# Reading an antibody interface with a DUF469 protein

The target was a DUF469 domain-containing protein from Vibrionaceae: MSSNRSKRLRKKLYLDEFAVFGFVISLKLNTDSDGALEEFIESLAEFAESRHLLVGGGGINRIELVLGSSLRFGSATDQDRLAIKQWVESREEADIVDIGALIDLHQLTLDD

The starting binder was an antibody Fv: VH: QVQLQESGPGLVKPSETLSLTCTVSGFIGDFLDWHWVRQAPGKGLEWLGVIQDGDITTYNTPFTSRLTISVDTSKNQFSLKLSSVTAADTAVYYCARSRNSALDHWGQGTLVTVSS VL: EIVLTQSPDFQSVTPKEKVTITCRASQSVGKSLHWYQQKPDQSPKLLIKHKTRLESGIPSRFSGSGSGTDFTLTINSLEAEDAATYYCQQGYGNPYTFGQGTKLEIK

Backbone model:
Amino acid sequence: MSSNRSKRLRKKLYLDEFAVFGFVISLKLNTDSDGALEEFIESLAEFAESRHLLVGGGGINRIELVLGSSLRFGSATDQDRLAIKQWVESREEADIVDIGALIDLHQLTLDD
Amino acid sequence: QVQLQESGPGLVKPSETLSLTCTVSGFIGDFLDWHWVRQAPGKGLEWLGVIQDGDITTYNTPFTSRLTISVDTSKNQFSLKLSSVTAADTAVYYCARSRNSALDHWGQGTLVTVSS
Amino acid sequence: EIVLTQSPDFQSVTPKEKVTITCRASQSVGKSLHWYQQKPDQSPKLLIKHKTRLESGIPSRFSGSGSGTDFTLTINSLEAEDAATYYCQQGYGNPYTFGQGTKLEIK
């Protein structure tokens, strides 16, 4: 039961009211140039920063990016998911393969 | 495979509200968008509006005061309500799904006639 | 609102010939230009997405080209089953808009 943990412990472990939500976007690139890829990712990061989002992750053939709030206890929102989706849809460099729902970024299980 | 099916009354009286439901086989949500499009007899396609994940709606300008699109994810349905209809609203109404802005799946369409 | 203008409005065509339909946008639409086929009493069907990409299950005689504001749908060897109305659609901005349609008939 969450009531068995102190507020200090819940805060340290990012639990309950301190949970932080973000989302994963998966992209397929339509460009074969490393320079164009870097410019695209840089442009995406700039747009994300305008919404107070940080972008992590990467890849070469398939890009998987995690987006989350720049604030320690802030969360991305569905409006952020929509804005990023619309921004990518307007770009020639990539197509969206998938956008995940909001997930608890600190409660992710390690993947293989 | 995704299938969409429109349902609702085929005859609506002037000044009343046209109400349609699109039932989706499969999952509503994530990054896919859900649209209503209509086509008056003998005319072209007219985009009405879209509902996106998070219940965010956008309507074509002529319809902003009369159109409501909503979603019920528990039933895999999204709906259209168009108030204060006139004969000009007589059309085949389609529901459709988009992915990366392309409308890749369409319902079969349902004719709605506005008549006394 | 982005206006899409198709040309021609109507064309009567002999089987096995090449058909070209154009779509001109009132402003750049990026990659978000798509083509649909609508046969009588049927729903529209996506043919070409993102200017040039053939949708799964669509015959290879269909192709798309163009960029910016000027786009073309080509049917490389017309078959009788291709008699239909063809629409372009932009999804670059809201509202989405369609061209007025091009009706093809078979002679």
């Amino acid at each position: 039961m969450s009531s068995n943990r102190s507020k200090r412990l819940r805060k340290k472990l990012y639990l309950d009211e301190f949970a932080v939500f973000g989302f994963v976007i998966s992209l397929k690139l339509n460009t074969d140039s490393d320079g164009a890829l870097e410019e695209f990712i840089e442009s995406l990061a700039e747009f994300a920063e305008s919404r107070h989002l940080l972008v992590g992750g990467g890849g070469i053939n398939r890009i998987e990016l995690v987006l989350g709030s720049s604030l320690r206890f802030g969360s991305a929102t569905d409006q952020d998911r929509l804005a990023i989706k619309q921004w990518v849809e307007s770009r020639e460099e990539a197509d969206i393969v998938d956008i995940g729902a909001l997930i608890d970024l600190h409660q992710l299980t390690l993947d293989d | 495979q995704v299938q969409l099916q429109e349902s609702g009354p085929g005859l609506v009286k002037p000044s009343e509200t046209l109400s349609l439901t699109c039932t989706v086989s499969g999952f509503i949500g994530d990054f896919l968008d859900w649209h209503w499009v209509r086509q008056a007899p003998g005319k072209g396609l007219e985009w009405l509006g879209v509902i996106q994940d998070g219940d965010i709606t956008t309507y074509n300008t002529p319809f902003t005061s009369r159109l409501t699109i909503s979603v019920d994810t528990s039933k895999n349905q999204f709906s259209l309500k168009l108030s204060s209809v006139t004969a000009a609203d007589t059309a085949v109404y389609y529901c459709a799904r988009s992915r990366n802005s392309a409308l890749d799946h369409w319902g079969q369409g349902t004719l709605v006639t506005v008549s006394s | 609102e982005i206006v899409l203008t198709q040309s021609p409005d109507f064309q009567s065509v002999t089987p096995k010939e090449k058909v070209t339909i154009t779509c001109r946008a009132s402003q750049s639409v990026g990659k978000s230009l798509h083509w649909y086929q609508q046969k009588p009493d049927q729903s529209p069907k996506l043919l070409i997405k993102h200017k040039t990409r053939l949708e799964s299950g669509i015959p290879s005689r269909f192709s798309g080209s163009g960029s910016g504001t000027d786009f073309t749908l080509t049917i490389n060897s017309l078959e009788a089953e291709d008699a239909a109305t063809y629409y372009c659609q932009q999804g670059y901005g809201n509202p989405y808009t369609f061209g007025q349609g091009t009706k093809l008939e078979i002679k």

The site covered a target helix running from Asp78 to Ser90, a turn at Arg91 and Glu92, and a strand from Ala94 to Ile99. It was rich in acidic residues, interspersed with basic Arg81 and Lys85 and nonpolar Leu82 and Ile96.

Numbering is sequential along each chain. Binder residues are labelled heavy or light, and the others belong to the target. All structures and binding outcomes were predicted by computation, and none was measured in an experiment. Each mutant was made from the running best, initially the starting Fv, and compared with it.

## 1. Heavy 31 and light 51

Arginine in place of heavy Phe31, with histidine in place of light Lys51, was predicted to be severely damaging. The phenylalanine, in CDR-H1, had rested against target Lys85, Ile96, Asp98 and Ile99, while the lysine, in CDR-L2, had formed a salt bridge with Glu92. The mutant could not be placed reliably on the target. A mostly neutral histidine may have weakened the charge pairing, but either change could have been responsible.

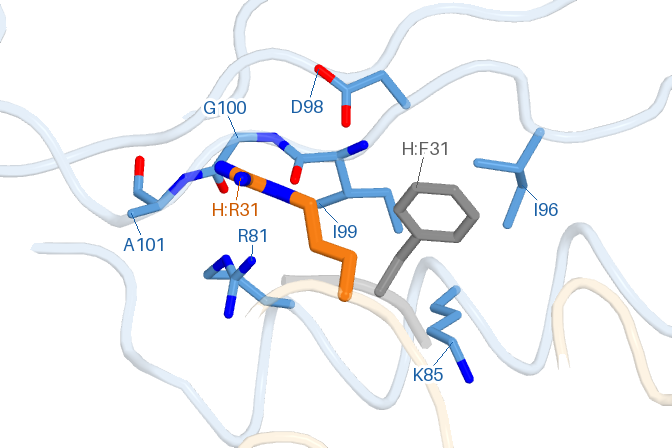
Arginine (orange) in place of heavy Phe31 (gray), laid onto the earlier pose near target Lys85, Ile96, Asp98 and Ile99 (blue). The close-ups each come from a single predicted structure, whose polar contacts are dashed; the text goes by what most predictions agree on, which may be fewer bonds.

## 2. Heavy 56 and light 31

With proline in place of heavy Ile56 and histidine in place of light Lys31, computed binding went down sharply. The CDR-H2 isoleucine had lain against target Gln79 and Leu82. The CDR-L1 lysine had paired with Asp95 and hydrogen-bonded to the backbone of Arg91 and Ala94. No dependable complex emerged. Proline may have distorted its loop, and histidine lacks lysine's reach, but these effects were not separated.

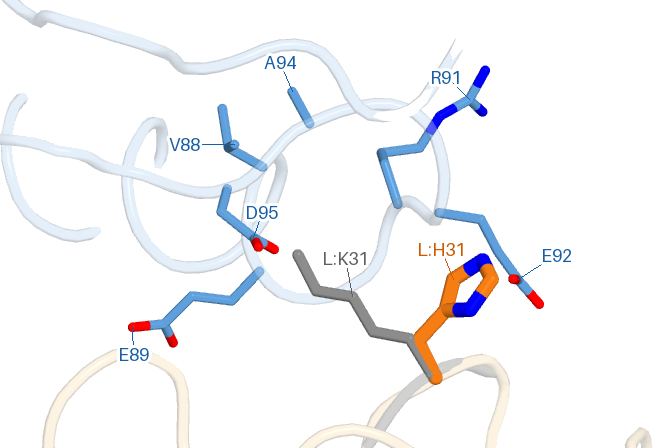
Histidine in place of light Lys31, overlaid on the earlier pose beside target Arg91, Glu92, Ala94 and Asp95.

## 3. Heavy 30 and heavy 52

Asparagine in place of heavy Asp30 and glutamate in place of heavy Gln52 gave a large predicted loss. The CDR-H1 aspartate had only grazed target Arg81 and Ile99, and the CDR-H2 glutamine had leaned on Leu82. The new contacts were uncertain, though removing an acid near Arg81 or adding one beside nonpolar Leu82 could each have been costly.

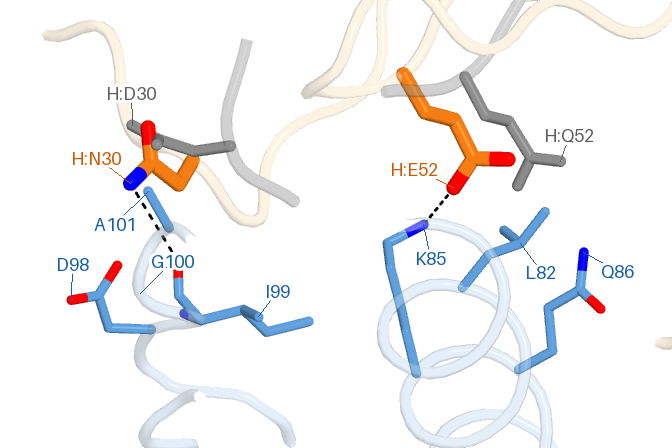
Glutamate in place of heavy Gln52 and asparagine in place of heavy Asp30, with target Leu82, Lys85, Gln86 and Ile99.

## 4. Heavy 33 and heavy 52

Tyrosine in place of heavy Asp33, together with leucine in place of heavy Gln52, was predicted to be very damaging. The aspartate, in CDR-H1, had made a salt bridge with target Lys85, which tyrosine cannot reproduce. Leucine might have suited the glutamine's neighbour, Leu82, but without a trustworthy bound structure its own effect remained unknown.

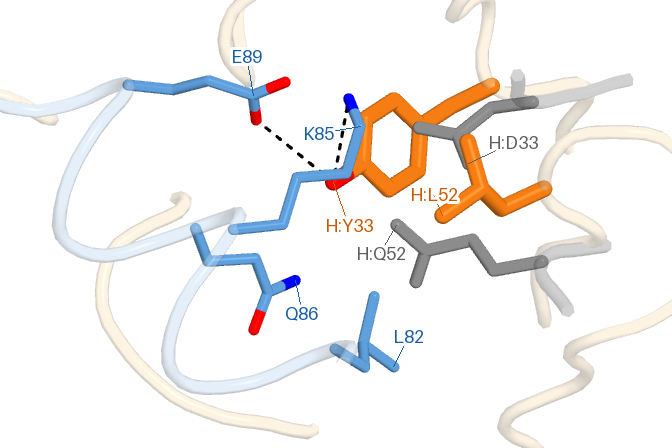
Tyrosine in place of heavy Asp33 and leucine in place of heavy Gln52, near target Leu82, Lys85, Gln86 and Glu89.

## 5. Heavy 33

Asparagine in place of heavy Asp33 sent computed binding far down. The aspartate had sat between an attractive partner, target Lys85, and a like charge, Glu89. Asparagine kept roughly the same shape without the charge, and the binding mode became uncertain. This suggested that the attraction to Lys85 outweighed any repulsion from Glu89.

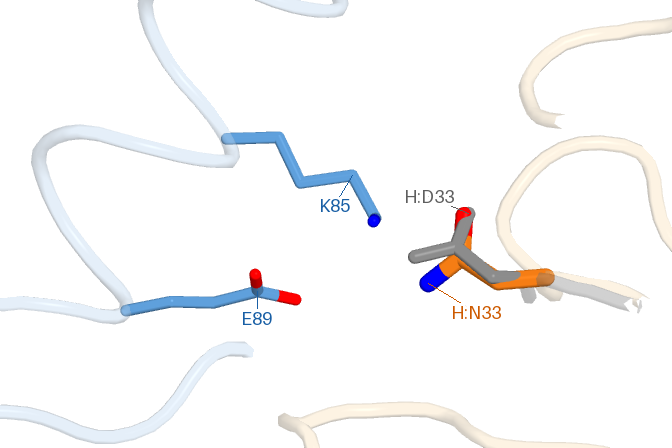
Asparagine in place of heavy Asp33, superimposed on the earlier pose with target Lys85 and Glu89.

## 6. Heavy 101 and light 51

Leucine in place of heavy Ser101 and aspartate in place of light Lys51 brought a steep predicted loss. The CDR-H3 serine had scarcely reached target Glu89, whereas the lysine had paired with Glu92. No convincing arrangement was found. Both changes looked poorly matched to acidic neighbours, one offering hydrocarbon and the other a like charge, so neither could be singled out.

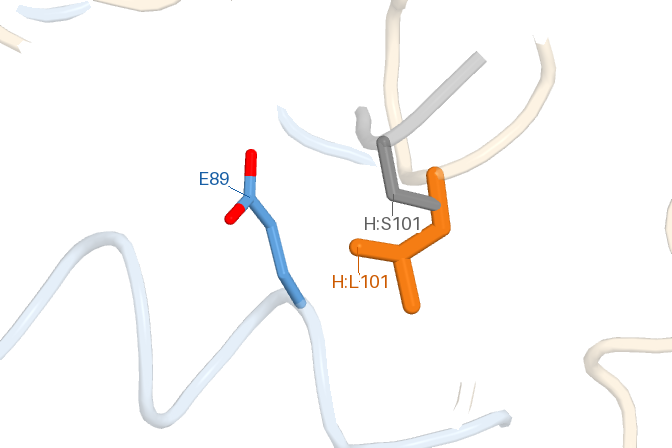
Leucine in place of heavy Ser101, with target Glu89.

## 7. Heavy 33

Tyrosine in place of heavy Asp33, this time alone, was predicted to be highly damaging. Target Lys85 was again deprived of its acidic partner, and the complex could not be modelled with confidence. This change therefore did not need the leucine of mutant 4 to do harm. Since a small amide and a large ring fared alike, the missing charge was the simplest explanation.

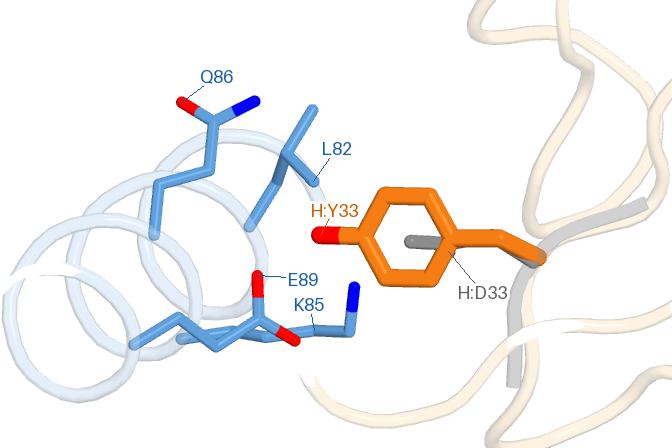
Tyrosine in place of heavy Asp33, laid onto the earlier pose among target Leu82, Lys85, Gln86 and Glu89.

## 8. Heavy 31

With threonine in place of heavy Phe31, computed binding went down a long way. The phenylalanine had covered part of the target strand, and its backbone had hydrogen-bonded to Lys85. The mutant had no reliable placement. Threonine is smaller, polar and branched close to the backbone, so the result did not establish that a ring was required.

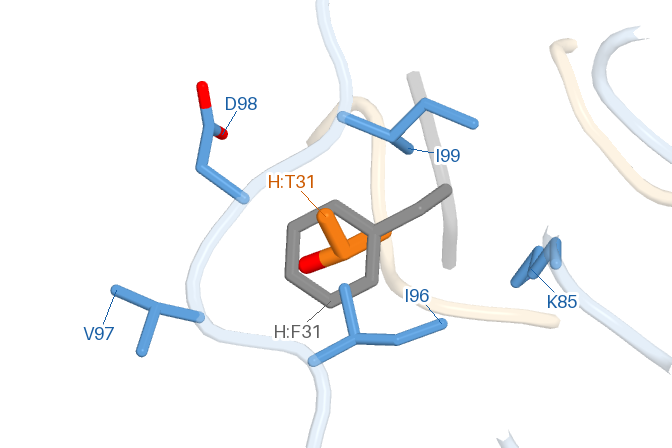
Threonine in place of heavy Phe31, with target Lys85 and Ile96 to Ile99.

## 9. Heavy 101

Arginine in place of heavy Ser101 was predicted to be advantageous. Where serine had only brushed target Glu89, arginine lay against it, formed a salt bridge with it and hydrogen-bonded to the backbone of Gln86. A long, positive side chain apparently spanned the gap between CDR-H3 and this acidic part of the helix. The mutant became the running best.

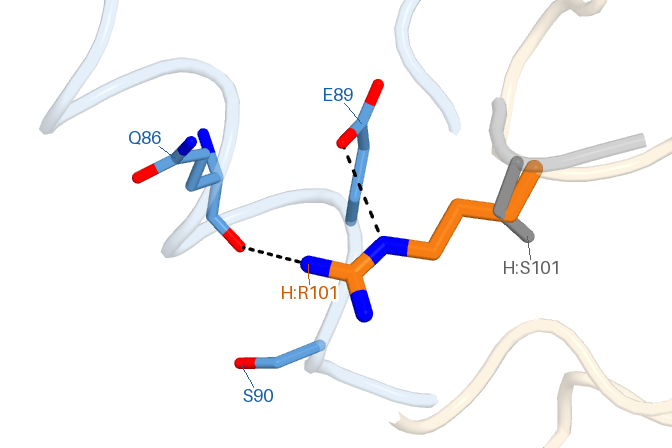
Arginine in place of heavy Ser101, beside target Gln86, Glu89 and Ser90.

## 10. Heavy 100

Serine in place of heavy Asn100 produced a large predicted loss. This CDR-H3 asparagine had fitted against target Asp95 and Ile96 and hydrogen-bonded to the Ile96 backbone. Serine is also polar but may have been too short to reach the strand, although the mutant's geometry was too uncertain to confirm that.

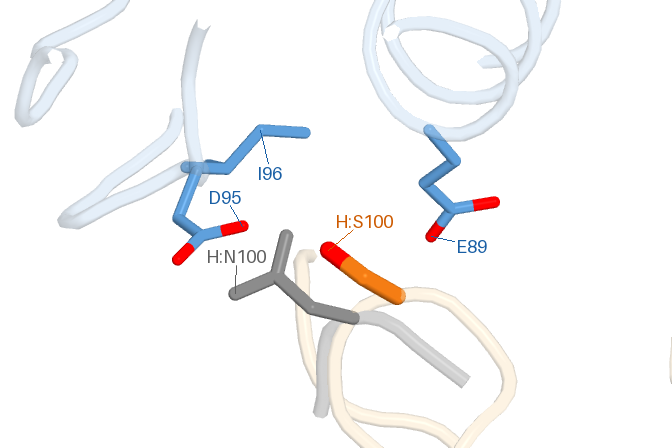
Serine in place of heavy Asn100, with target Glu89, Asp95 and Ile96.

## 11. Heavy 53

Leucine in place of heavy Asp53 was predicted to be strongly damaging. The CDR-H2 aspartate had formed a salt bridge with target Arg81, despite lying near Asp78 in the starting complex. Leucine gave no credible binding mode. As at heavy 33, the charge pair seemed to be worth more than relief from a neighbouring acid.

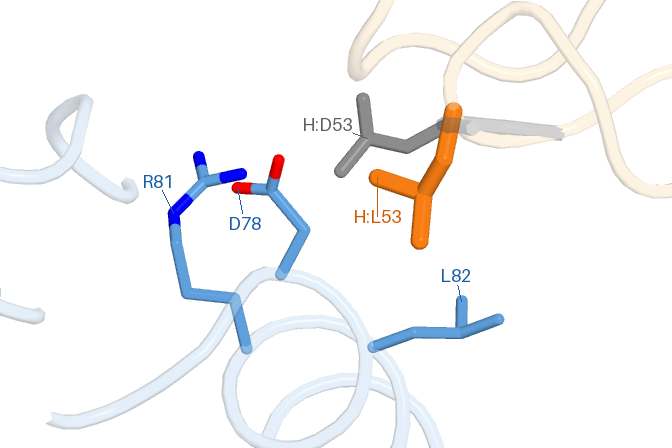
Leucine in place of heavy Asp53, overlaid on the earlier pose by target Asp78, Arg81 and Leu82.

## 12. Heavy 52

With tyrosine in place of heavy Gln52, computed binding went up. In the running best, glutamine had touched target Leu82 and hydrogen-bonded to Gln86. Tyrosine kept these interactions, and nearby heavy Ile56 regained contact with Gln79. The ring probably offered Leu82 a broader nonpolar face while the residue remained able to hydrogen-bond. The change was carried forward alongside heavy Arg101.

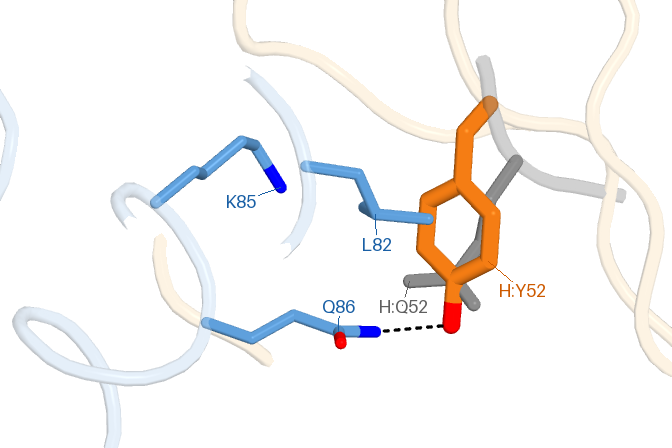
Tyrosine in place of heavy Gln52, next to target Leu82, Lys85 and Gln86.

## 13. Light 31

Tyrosine in place of light Lys31 led to a predicted loss. The ring still met target Arg91 and Glu92, but the salt bridge to Asp95 and the hydrogen bonds to the Arg91 and Ala94 backbone disappeared. Heavy Asn100 also lost its packing against Asp95 and Ile96, and light Lys51 its pairing with Glu92. The charged tip of light Lys31 thus appeared to help seat the surrounding loops.

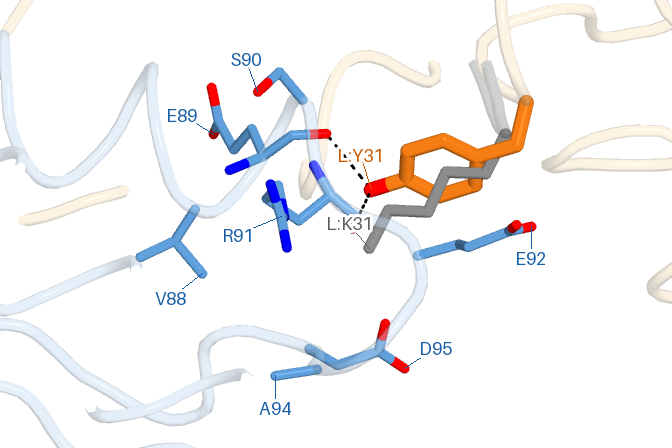
Tyrosine in place of light Lys31, with target Arg91, Glu92, Ala94 and Asp95.

## 14. Heavy 52 and heavy 101

Alanine in place of heavy Tyr52, combined with glutamate in place of heavy Arg101, was predicted to be severely damaging. Alanine removed the side chain that had engaged target Leu82 and Gln86, and glutamate reversed the charge facing Glu89. Lost packing and repulsion were both plausible causes, but there was no dependable structure in which to examine them.

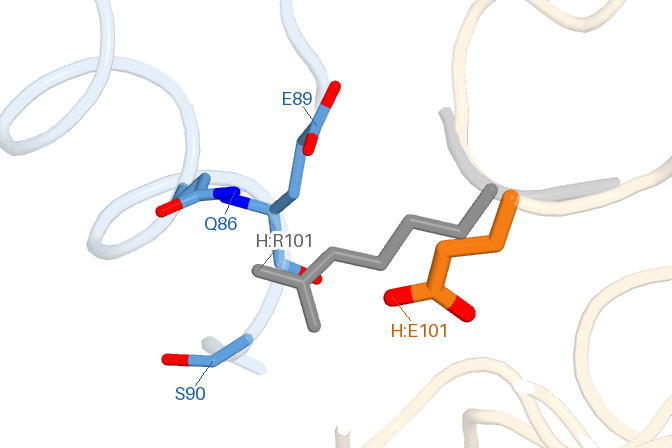
Glutamate in place of heavy Arg101, superimposed on the earlier pose with target Gln86, Glu89 and Ser90.

## 15. Heavy 56 and heavy 101

Valine in place of heavy Ile56 and asparagine in place of heavy Arg101 brought computed binding down. Isoleucine had spanned target Asp78, Gln79 and Leu82, whereas valine only skimmed Leu82. Asparagine hardly reached Glu89 and made neither the salt bridge nor the bond to the Gln86 backbone. Heavy Asn100 also slipped off Ile96. Shorter reach at either changed position could have contributed.

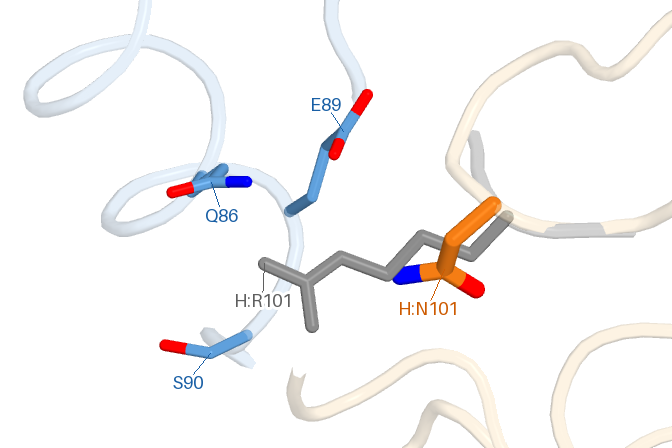
Asparagine in place of heavy Arg101, near target Gln86, Glu89 and Ser90.

## 16. Heavy 31 and light 32

Alanine in place of heavy Phe31 and leucine in place of light Ser32 gave a predicted gain. Phenylalanine had by then lain along target Ile96 to Ile99, while alanine met only Asp98. In CDR-L1, serine had made glancing contact with Glu89, and leucine did little more with Glu89 and Ser90.

These contacts did not explain the gain, and neither change was tested alone. The ring was evidently dispensable in this setting, despite the earlier result with threonine. Both changes entered the running best.

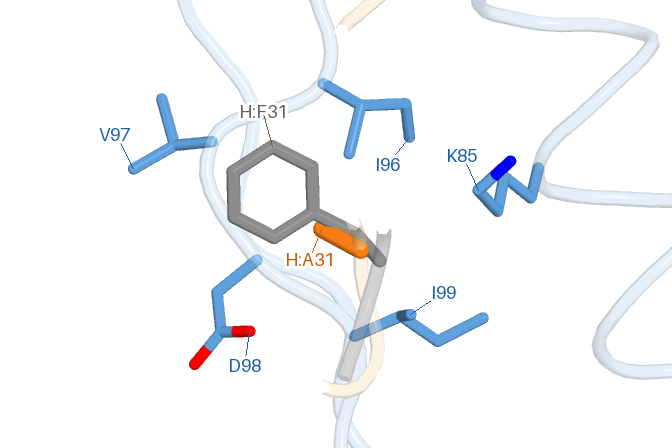
Alanine in place of heavy Phe31, with target Lys85 and Ile96 to Ile99.

## 17. Heavy 101 and light 30

Lysine in place of heavy Arg101, with asparagine in place of light Gly30, was predicted to be tolerated, leaving computed binding about level. Lysine stayed against target Gln86 and Glu89 without arginine's hydrogen bond or salt bridge. The CDR-L1 glycine had only grazed Glu92, whereas asparagine hydrogen-bonded to the Ser90 backbone. That bond may have offset a loss, or lysine's length and charge may have sufficed. Neither change was kept.

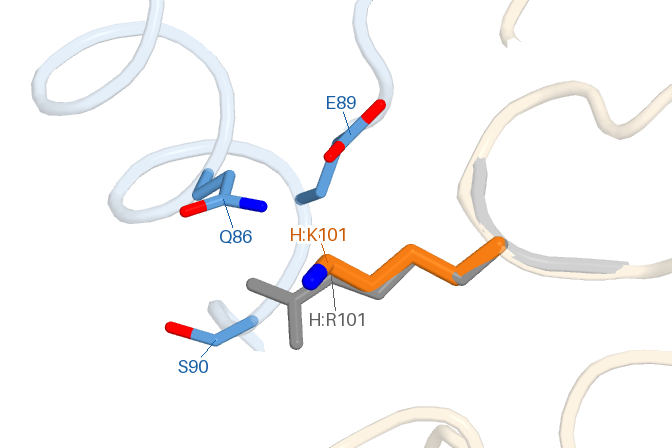
Lysine in place of heavy Arg101, beside target Gln86, Glu89 and Ser90.

## What the target wants from a binder

Mutant 16 was the best design overall: VH: QVQLQESGPGLVKPSETLSLTCTVSGFIGDALDWHWVRQAPGKGLEWLGVIYDGDITTYNTPFTSRLTISVDTSKNQFSLKLSSVTAADTAVYYCARSRNRALDHWGQGTLVTVSS VL: EIVLTQSPDFQSVTPKEKVTITCRASQSVGKLLHWYQQKPDQSPKLLIKHKTRLESGIPSRFSGSGSGTDFTLTINSLEAEDAATYYCQQGYGNPYTFGQGTKLEIK

It differed from the start at heavy Ala31, heavy Tyr52, heavy Arg101 and light Leu32. Its predicted gain over the starting Fv was large, and its interface was modelled with moderate confidence.

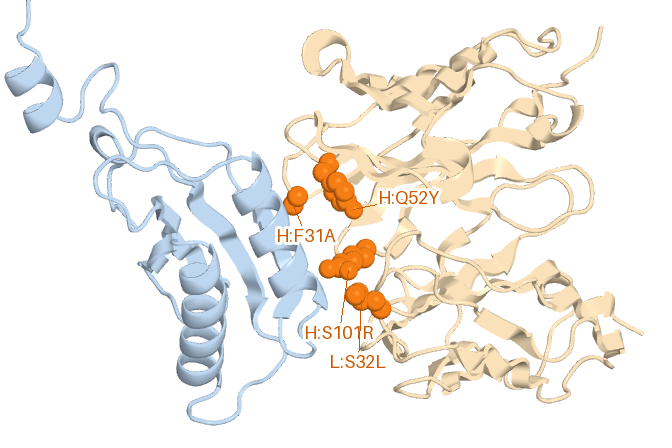
The whole final complex, with the target pale blue, the binder pale orange and the side chains that differ from the start as orange spheres.

Along the target helix, the predictions favored matched charges: aspartates at heavy 33 and heavy 53 for Lys85 and Arg81, and a long, basic side chain at heavy 101 for Glu89. Heavy Asp30 also paired with Arg81 in the final model. Around target Leu82, they favored tyrosine at heavy 52, combining packing with a hydrogen bond, and probably the full length of isoleucine at heavy 56.

At the turn and strand, they favored polar side chains able to reach the target backbone, namely heavy Asn100 and light Lys31. Light Lys31, light Lys51 and light Arg53 supplied positive charge for Glu92 and Asp95. Heavy 31 could be as small as alanine, at least in the company of light Leu32.

The predictions argued against neutralizing heavy Asp33 or heavy Asp53, shortening heavy Asn100, and placing tyrosine at light 31 or threonine at heavy 31. Acids facing target Glu89 or Glu92 also looked unfavorable, although that evidence came only from paired changes.